Designing an antibody Fv against a heavy-metal-associated domain

The target is a heavy-metal-associated domain-containing protein from Gammaproteobacteria.

Target sequence: MQHFDLKGLTCGHCVRAVTDAIKKLDENAEVDINLATGKMTVVSELPATEIVKAVFAEGYEAYEVK

Starting Fv, numbered sequentially along each chain: VH: QVQLQQPGAEVVKPGASVRLSCKASGYTSDEYSMNWVKQRPGQGLEWIGNIYPFLGIINHNEKFKSKATLTADTSSSTAYMQLSSLTSDDSAVYYCARAEYGDDEFVYWGQGTTLTVSS VL: DVQMTQSPASLSVSVGETVTITCRASENINNRLAWYQQKQGKSPQLLVYAASNLAAGVPSRFSGSGSGTQYSLKINSLQSEDFGSYYCQHTGVKSSTFGSGTKLEIK

The two are predicted to dock like this:
Amino acid sequence: MQHFDLKGLTCGHCVRAVTDAIKKLDENAEVDINLATGKMTVVSELPATEIVKAVFAEGYEAYEVK
Amino acid sequence: QVQLQQPGAEVVKPGASVRLSCKASGYTSDEYSMNWVKQRPGQGLEWIGNIYPFLGIINHNEKFKSKATLTADTSSSTAYMQLSSLTSDDSAVYYCARAEYGDDEFVYWGQGTTLTVSS
Amino acid sequence: DVQMTQSPASLSVSVGETVTITCRASENINNRLAWYQQKQGKSPQLLVYAASNLAAGVPSRFSGSGSGTQYSLKINSLQSEDFGSYYCQHTGVKSSTFGSGTKLEIK
Repeated sequence: MQHFDLKGLTCGHCVRAVTDAIKKLDENAEVDINLATGKMTVVSELPATEIVKAVFAEGYEAYEVK
Repeated sequence: QVQLQQPGAEVVKPGASVRLSCKASGYTSDEYSMNWVKQRPGQGLEWIGNIYPFLGIINHNEKFKSKATLTADTSSSTAYMQLSSLTSDDSAVYYCARAEYGDDEFVYWGQGTTLTVSS
Repeated sequence: DVQMTQSPASLSVSVGETVTITCRASENINNRLAWYQQKQGKSPQLLVYAASNLAAGVPSRFSGSGSGTQYSLKINSLQSEDFGSYYCQHTGVKSSTFGSGTKLEIK
């Protein structure tokens, strides 16, 4: 399970956009986003860098919690 | 701390291209964005674009998308900006500015390269 | 793209006075706003990030405030070293926009 801090998400539409972007790369990914805290967890075979790039492509930021 | 080194001046002919460099020294990591900023004499700051070398991401201000090409060489800690089809409007000071990963503000600035496009 | 409207364009003031510079964004920028000082012939230097946080080493006479579309930089009790140009910046993820700048001059 990979953990990320998200920046720039302010609405449920943004949550869906990020979730869909990750699932486009790995349709079996499990994505959980808590909009109130800005925390995201991802269960996926994708490297963290690919997840971060997908979030950046949508206009938001993800920072891996290591 | 990080220091960004830029050449002080470049003089070029109209129609030519030039590649400006920005070399980081001090403690650095690959996790950053390098940003380029234009300032004409007596004028304000214009953001040109940035590169995230560790992500392979490049963003441009639409105004500069056809003018500027951004690259980076992480092995030498150097970022580059190539400006093409130069005109007198391209005469300006060009700064590089670095934002650390997780941050979007420009903490480290180069001294700027003064580009003069002259017949 | 976000447009940034900075005012005033210039101010002529004396040492010891208090100054407020404002920036208005064309849309809510969620405190993604920085302020920079630029002295003549020098590179810009960061003063404020995330609308209200002072950068390391910046004197406490500087303060940033605002939210949404309206932001301000306040300089209390101006010192002689504070004269120069000031810029706001929207620090977006895929793009960035500077305000047009404010030149602060000795009266």

Every structure and outcome here is computed, and none has been confirmed by experiment.

Variant 1. The changes are VH Y101T and VL R32W, with the starting Fv as the reference. VH Y101 hydrogen-bonds to the backbone of target A62 and rests on Y63, while VL R32 forms a salt bridge with target E61 and lies against the like-charged K7. Under these changes, the interface is predicted to become weaker. The variant has no reliable pose. Losing the ring, the charge pair or both could be responsible.

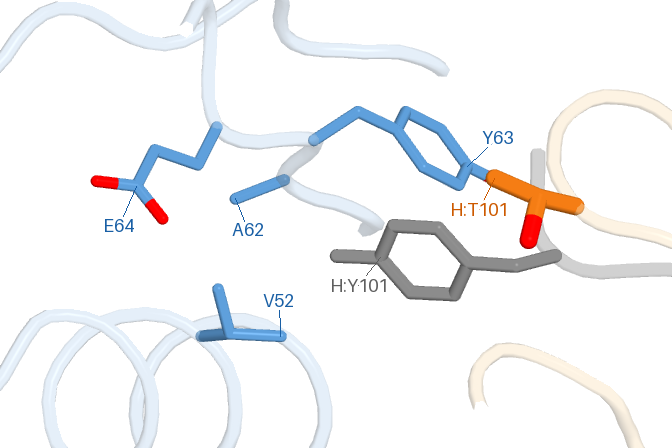
VH Y101T overlaid on the earlier pose near target V52, A62, Y63 and E64, with the old side chain gray, the new one orange and the target blue. In every panel, a dashed line is a polar contact in that particular model; the discussion ignores those that don't recur across predictions.

Variant 2. VH Y52P replaces a CDR-H2 tyrosine that leans on target F56, and VH D103I replaces a CDR-H3 residue with no lasting contact. Predicted affinity is diminished against the reference. The placement is too uncertain to show new contacts, but proline removes an aromatic partner for target F56 and may also distort the loop.

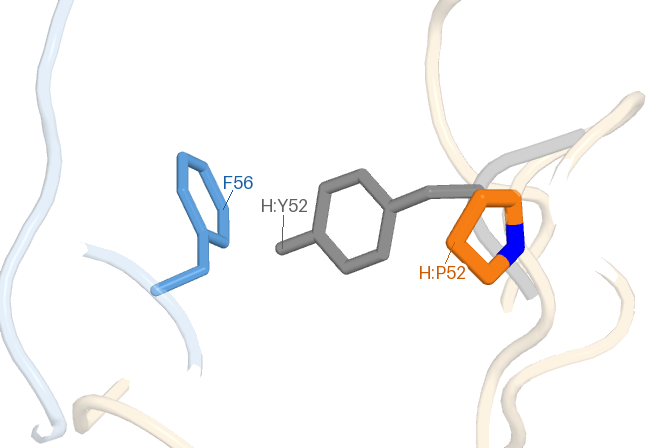
VH Y52P overlaid on the earlier pose near target F56.

Variant 3. VH L55I and VH I57Y both alter CDR-H2, where L55 touches target V52 and K53, and I57 touches target F56. Relative to the reference, the pair makes the Fv a poorer predicted binder. No dependable pose emerges. Both new residues can pack against nonpolar surfaces, so this helical patch may be selective about shape.

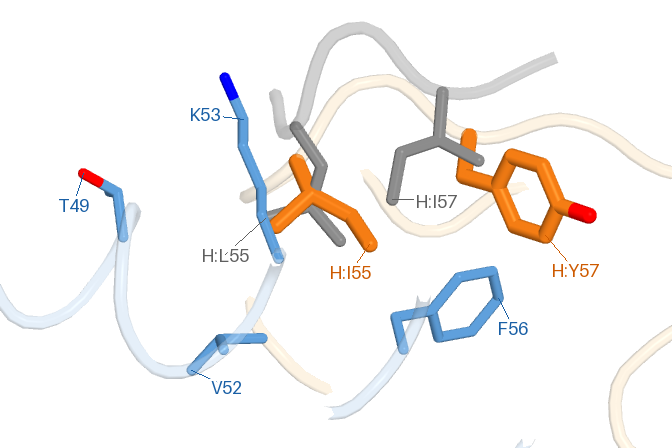
VH L55I and I57Y near target T49, V52, K53 and F56.

Variant 4. VH E31R reverses the charge of a CDR-H1 residue with no steady contact. VL V93A shortens a CDR-L3 residue that sits against target F56, G59, Y60 and E61. The modelled interface is plausibly more stable, and this variant becomes the reference. VH R31 forms a salt bridge with target E64, while VL A93 touches only target E61 and VL K94 loses its hydrogen bond to the backbone of target A57. The new charge pair may outweigh those losses, though neither change is tested alone.

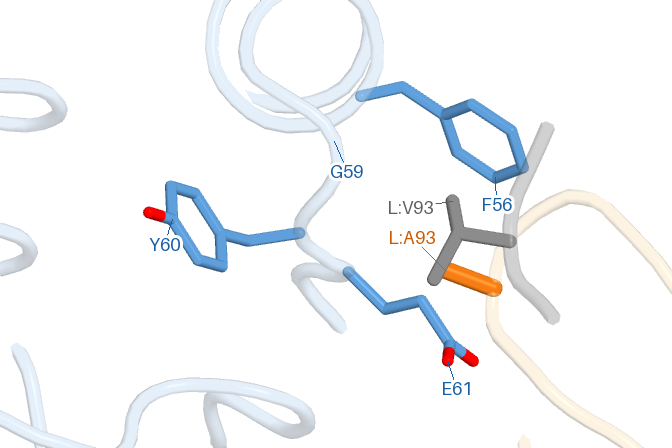
VL V93A near target F56, G59, Y60 and E61.

Variant 5. The changes are VH R31V, L55N and Y101F. In the reference, R31 pairs with target E64, L55 touches target V52, and Y101 contacts target A62 and Y63. The prediction is that they greatly impair binding, and the pose is unresolved. Each removes something potentially useful: a positive charge, a nonpolar side chain and a hydrogen-bonding hydroxyl.

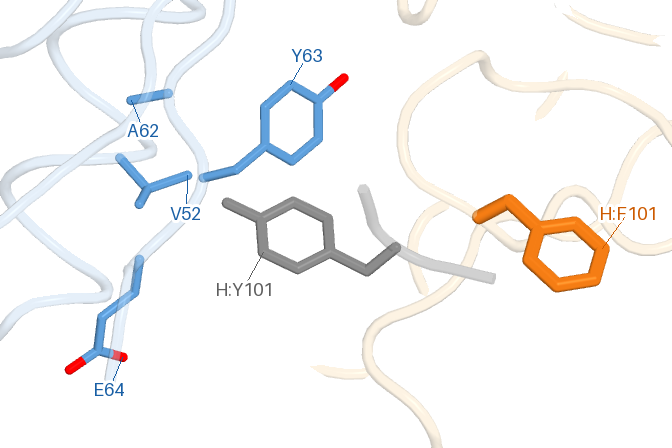
VH Y101F overlaid on the earlier pose near target V52, A62, Y63 and E64.

Variant 6. VL R32L changes the CDR-L1 arginine that lies against target K7 and pairs with target E61. Predicted binding deteriorates sharply, with no trustworthy pose. Leucine removes the repulsion from target K7 but also the salt bridge, which suggests that the arginine does more good than harm in this reference.

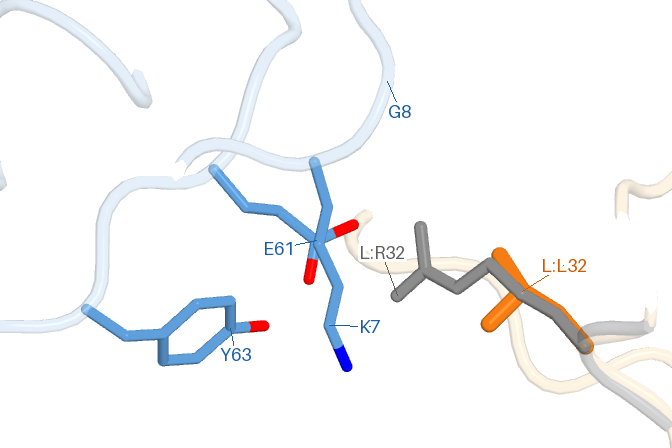
VL R32L overlaid on the earlier pose near target K7, G8, E61 and Y63.

Variant 7. VH A99R and VH Y101W enlarge two CDR-H3 residues. A99 has no regular contact, and Y101 engages target A62 and Y63. With both changes, the interface is expected to become stronger, and they are carried forward. The pose shifts, spreading VH W101 over target D5, L6, K7, E61, A62 and Y63. VH R99 pairs with target E61, despite the nearby K7, as VL R32 gives up that salt bridge. VH R31 trades its bridge with target E64 for one with D5 and rests on Y63, to which the backbone of VH Y32 now hydrogen-bonds. A broad ring across the strands and a new charge partner probably both help.

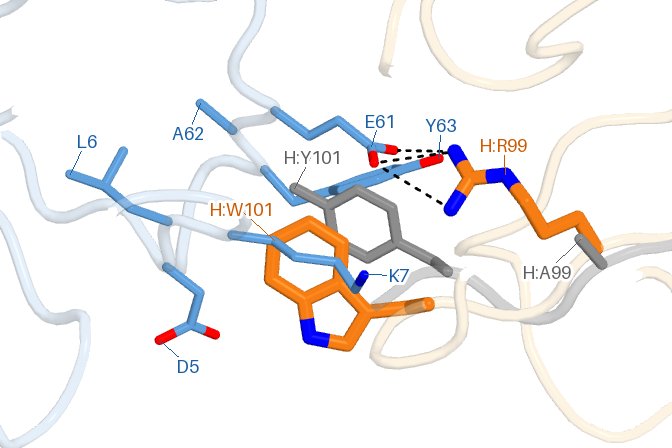
VH Y101W and A99R, with the old binder overlaid on the new pose, near target D5, L6, K7, E61, A62 and Y63.

Variant 8. VH E105P changes a CDR-H3 residue that makes no consistent contact. Predicted affinity is improved, making this the new reference. The proline also stays off the target, while VL R32 regains its salt bridge with target E61 and VH Y52 loses a hydrogen bond to it. These contacts do not clearly explain the gain; proline may stiffen the loop in a useful shape.

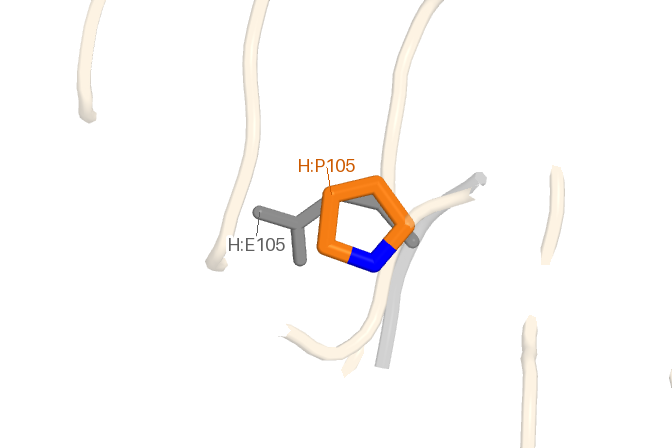
VH E105P, with no target residue close enough to draw.

Variant 9. VH R31K swaps one basic residue for another. The arginine lies on target D5 and Y63, forms a salt bridge with D5 and hydrogen-bonds to the backbone of target E64. Compared with the reference, the change gives a much poorer predicted binder. Lysine holds no steady contact, and VH Y32 and L55 lose contacts with target Y63, although VH W101 picks up others. Charge alone seems insufficient: arginine's flat guanidinium group can pack and donate several hydrogen bonds at once.

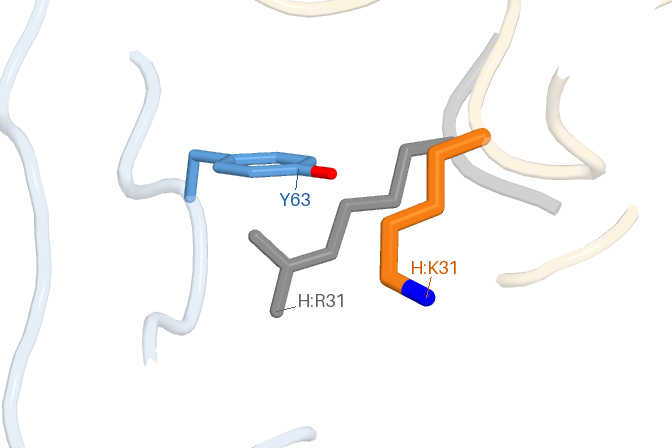
VH R31K, with the old binder overlaid on the new pose, near target Y63.

Variant 10. VH I57A trims a residue touching target F56, and VL R32K replaces the arginine that pairs with target E61 close to K7. The modelled interface is plausibly far less stable. VH A57 still reaches target F56, but VL K32 only grazes target G8 and T10. Despite new contacts elsewhere, VH R31 loses its bond to the backbone of target E64 and VH W101 leaves target E61. Either the smaller side chain or the lost salt bridge could unsettle the fit.

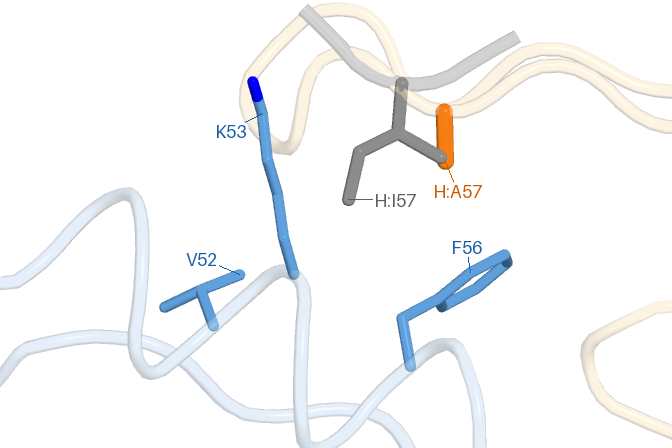
VH I57A near target V52, K53 and F56.

Variant 11. The changes are VH I58V, D104N and V107E. Only D104 has a steady contact, a salt bridge with target K7. Together they probably improve binding in the model, and all three are kept. None of the new side chains holds a contact. VH Y52 and the backbone of VH G102 gain hydrogen bonds to target E61, while VL R32 loses its bridge to E61 and VH R31 its bond to target E64. The benefit may come from loops settling around target E61, but it cannot be assigned to one change.

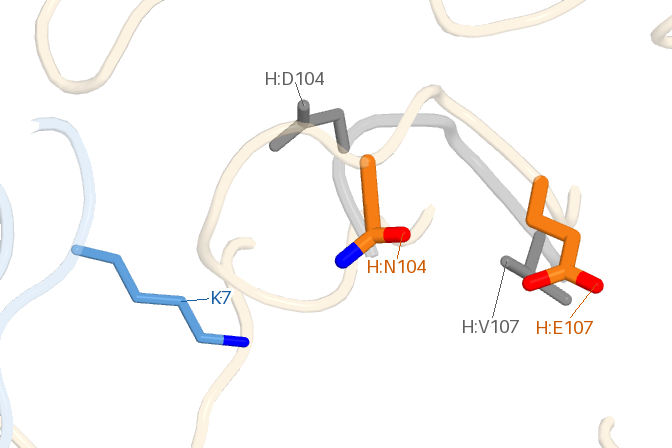
VH D104N and V107E near target K7.

Variant 12. VH G102E adds a side chain where the CDR-H3 backbone hydrogen-bonds to target E61. Computed binding deteriorates markedly. The glutamate only brushes target K7, and the bond to E61 disappears, although VH W101 gains a backbone bond to target K7. Glycine likely lets the loop approach target E61 closely, whereas glutamate brings bulk and a repelling charge.

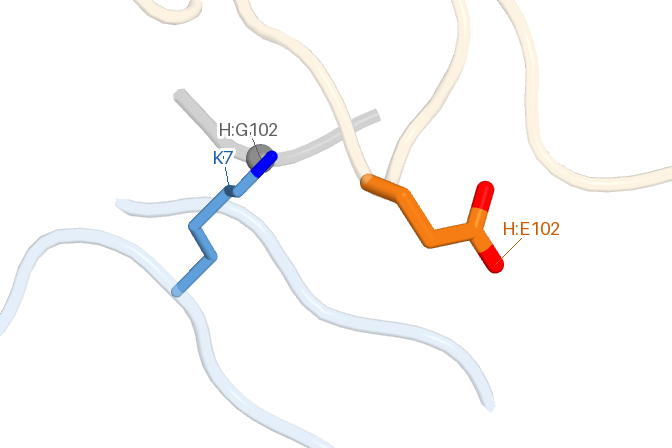
VH G102E, with the old binder overlaid on the new pose, near target K7.

Variant 13. VH R31Y and VH W101Y place tyrosine at two positions. R31 pairs with target D5 and touches Y63, and W101 covers target D5, L6, K7, E61 and Y63. Under these changes, the predicted interface becomes much weaker. VH Y31 meets target V52, Y63 and E64, while VH Y101 hydrogen-bonds to target D5 and packs only on Y63. The hydrogen bonds from VH Y32 and Y52 vanish. The tyrosines apparently cannot make up for the lost salt bridge and wider ring.

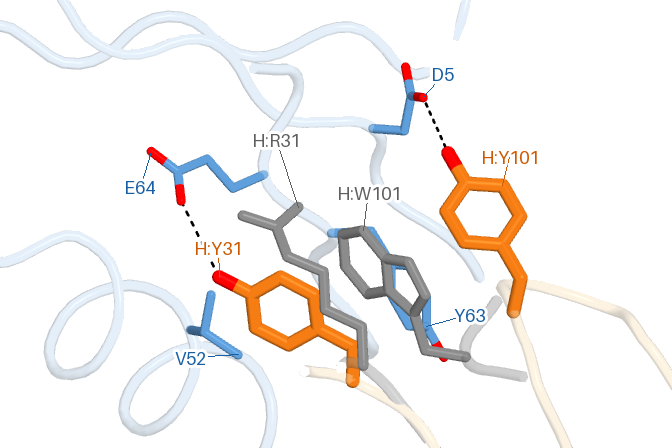
VH W101Y and R31Y, with the old binder overlaid on the new pose, near target D5, V52, Y63 and E64.

Variant 14. VH R31E, R99A and W101Y restore three starting residues. The arginines pair with target D5 and E61 respectively, and the tryptophan spans the strands. Predicted affinity is greatly diminished, and no convincing pose is found. This fits the idea that the three residues together anchor the reference, without showing the share of each.

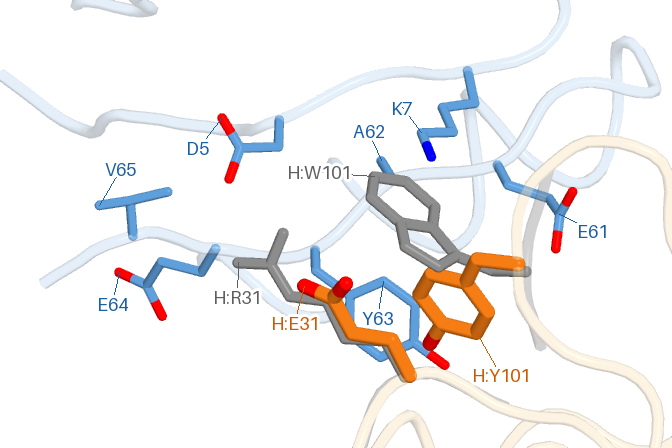
VH W101Y and R31E overlaid on the earlier pose near target D5, K7 and E61 to V65.

Variant 15. The changes are VH Y52R, R99N and W101F. Y52 touches target F56 and hydrogen-bonds to E61, R99 pairs with target E61, and W101 covers it and the neighboring strand residues. Relative to the reference, the result is a far poorer predicted binder, with an uncertain pose. All three original residues meet target E61, so its surroundings are probably disrupted from several sides.

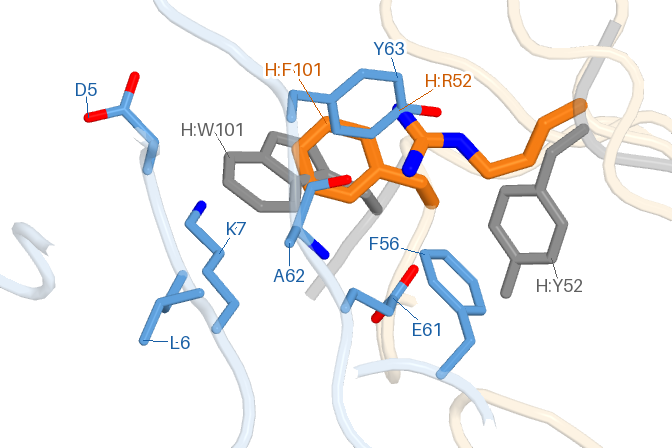
VH W101F and Y52R overlaid on the earlier pose near target D5, L6, K7, F56, E61, A62 and Y63.

Variant 16. VH R99E reverses the charge of the residue paired with target E61. The computed interface is plausibly much less stable. VH E99 forms a salt bridge with target K7 but sits close to the like-charged E61, which loses its hydrogen bonds from VH Y52 and G102. Of these two neighboring target charges, E61 appears to be the more valuable to satisfy.

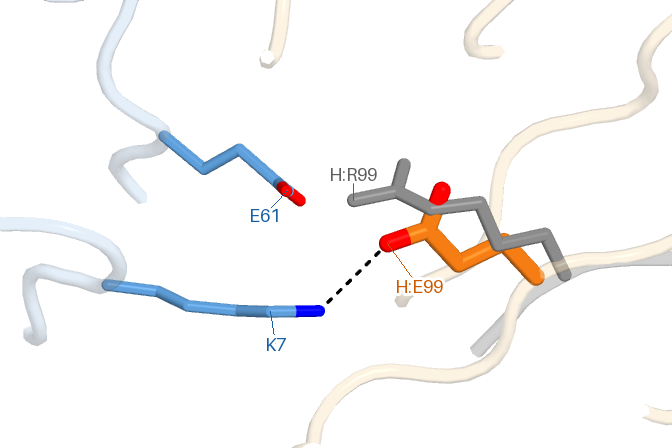
VH R99E near target K7 and E61.

Variant 17. VH Y32D changes a CDR-H1 residue whose backbone hydrogen-bonds to target Y63, and VH I57T changes one that rests on target F56. The pair is predicted to impair binding severely. Neither new residue keeps a contact, and VH R31 no longer packs on target D5, although VL N30 and K94 gain contacts. Threonine may be too small and polar for target F56, and aspartate may disturb the loop that presents VH R31.

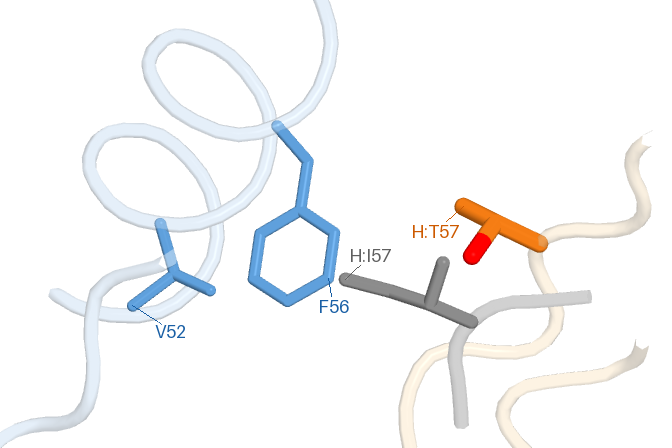
VH I57T near target V52 and F56.

The best design overall is variant 11, which has a confidently modelled interface and is predicted to bind far better than the starting Fv. It carries VH E31R, I58V, A99R, Y101W, D104N, E105P and V107E, together with VL V93A.

Final sequence: VH: QVQLQQPGAEVVKPGASVRLSCKASGYTSDRYSMNWVKQRPGQGLEWIGNIYPFLGIVNHNEKFKSKATLTADTSSSTAYMQLSSLTSDDSAVYYCARREWGDNPFEYWGQGTTLTVSS VL: DVQMTQSPASLSVSVGETVTITCRASENINNRLAWYQQKQGKSPQLLVYAASNLAAGVPSRFSGSGSGTQYSLKINSLQSEDFGSYYCQHTGAKSSTFGSGTKLEIK

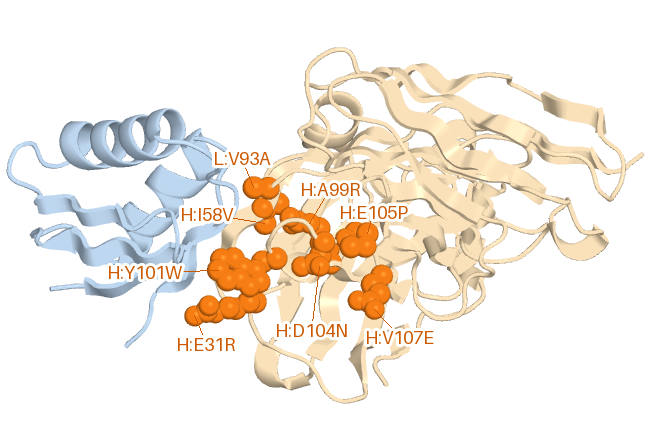
The final complex, with the target pale blue, the binder pale orange and side chains that differ from the start as orange spheres.

The predictions favor a binder that covers the target's strands and meets their acidic residues with arginine. VH W101 supplies a broad ring over target D5, L6, K7, E61 and Y63. VH R31 pairs with target D5, where even lysine is a poor substitute, and the backbone of VH Y32 bonds to target Y63. Target E61 is best surrounded by partners: a positive charge at VH 99, a tyrosine hydrogen bond from VH 52 and the backbone of a glycine at VH 102.

On the helical side, the predictions favor aromatic and aliphatic packing, with VH Y52, L55 and I57 and VL A93 against target F56, and VH L55 also on target V52. In the final pose, VL K94 again bonds to the backbone of target A57. Away from direct contact, proline suits VH 105.

The clearest things to avoid are acidic residues at VH 99 or 102 and the loss of arginine at VH 31. Smaller rings at VH 101 and replacements at VH 52, 55 or 57 also fare poorly, though only ever in combination with other changes. VL R32 is worth keeping, since every variant that replaces it scores as a weaker predicted binder, even though it holds no steady contact in the final pose. A salt bridge to target K7 appears dispensable and is not worth gaining at the expense of target E61.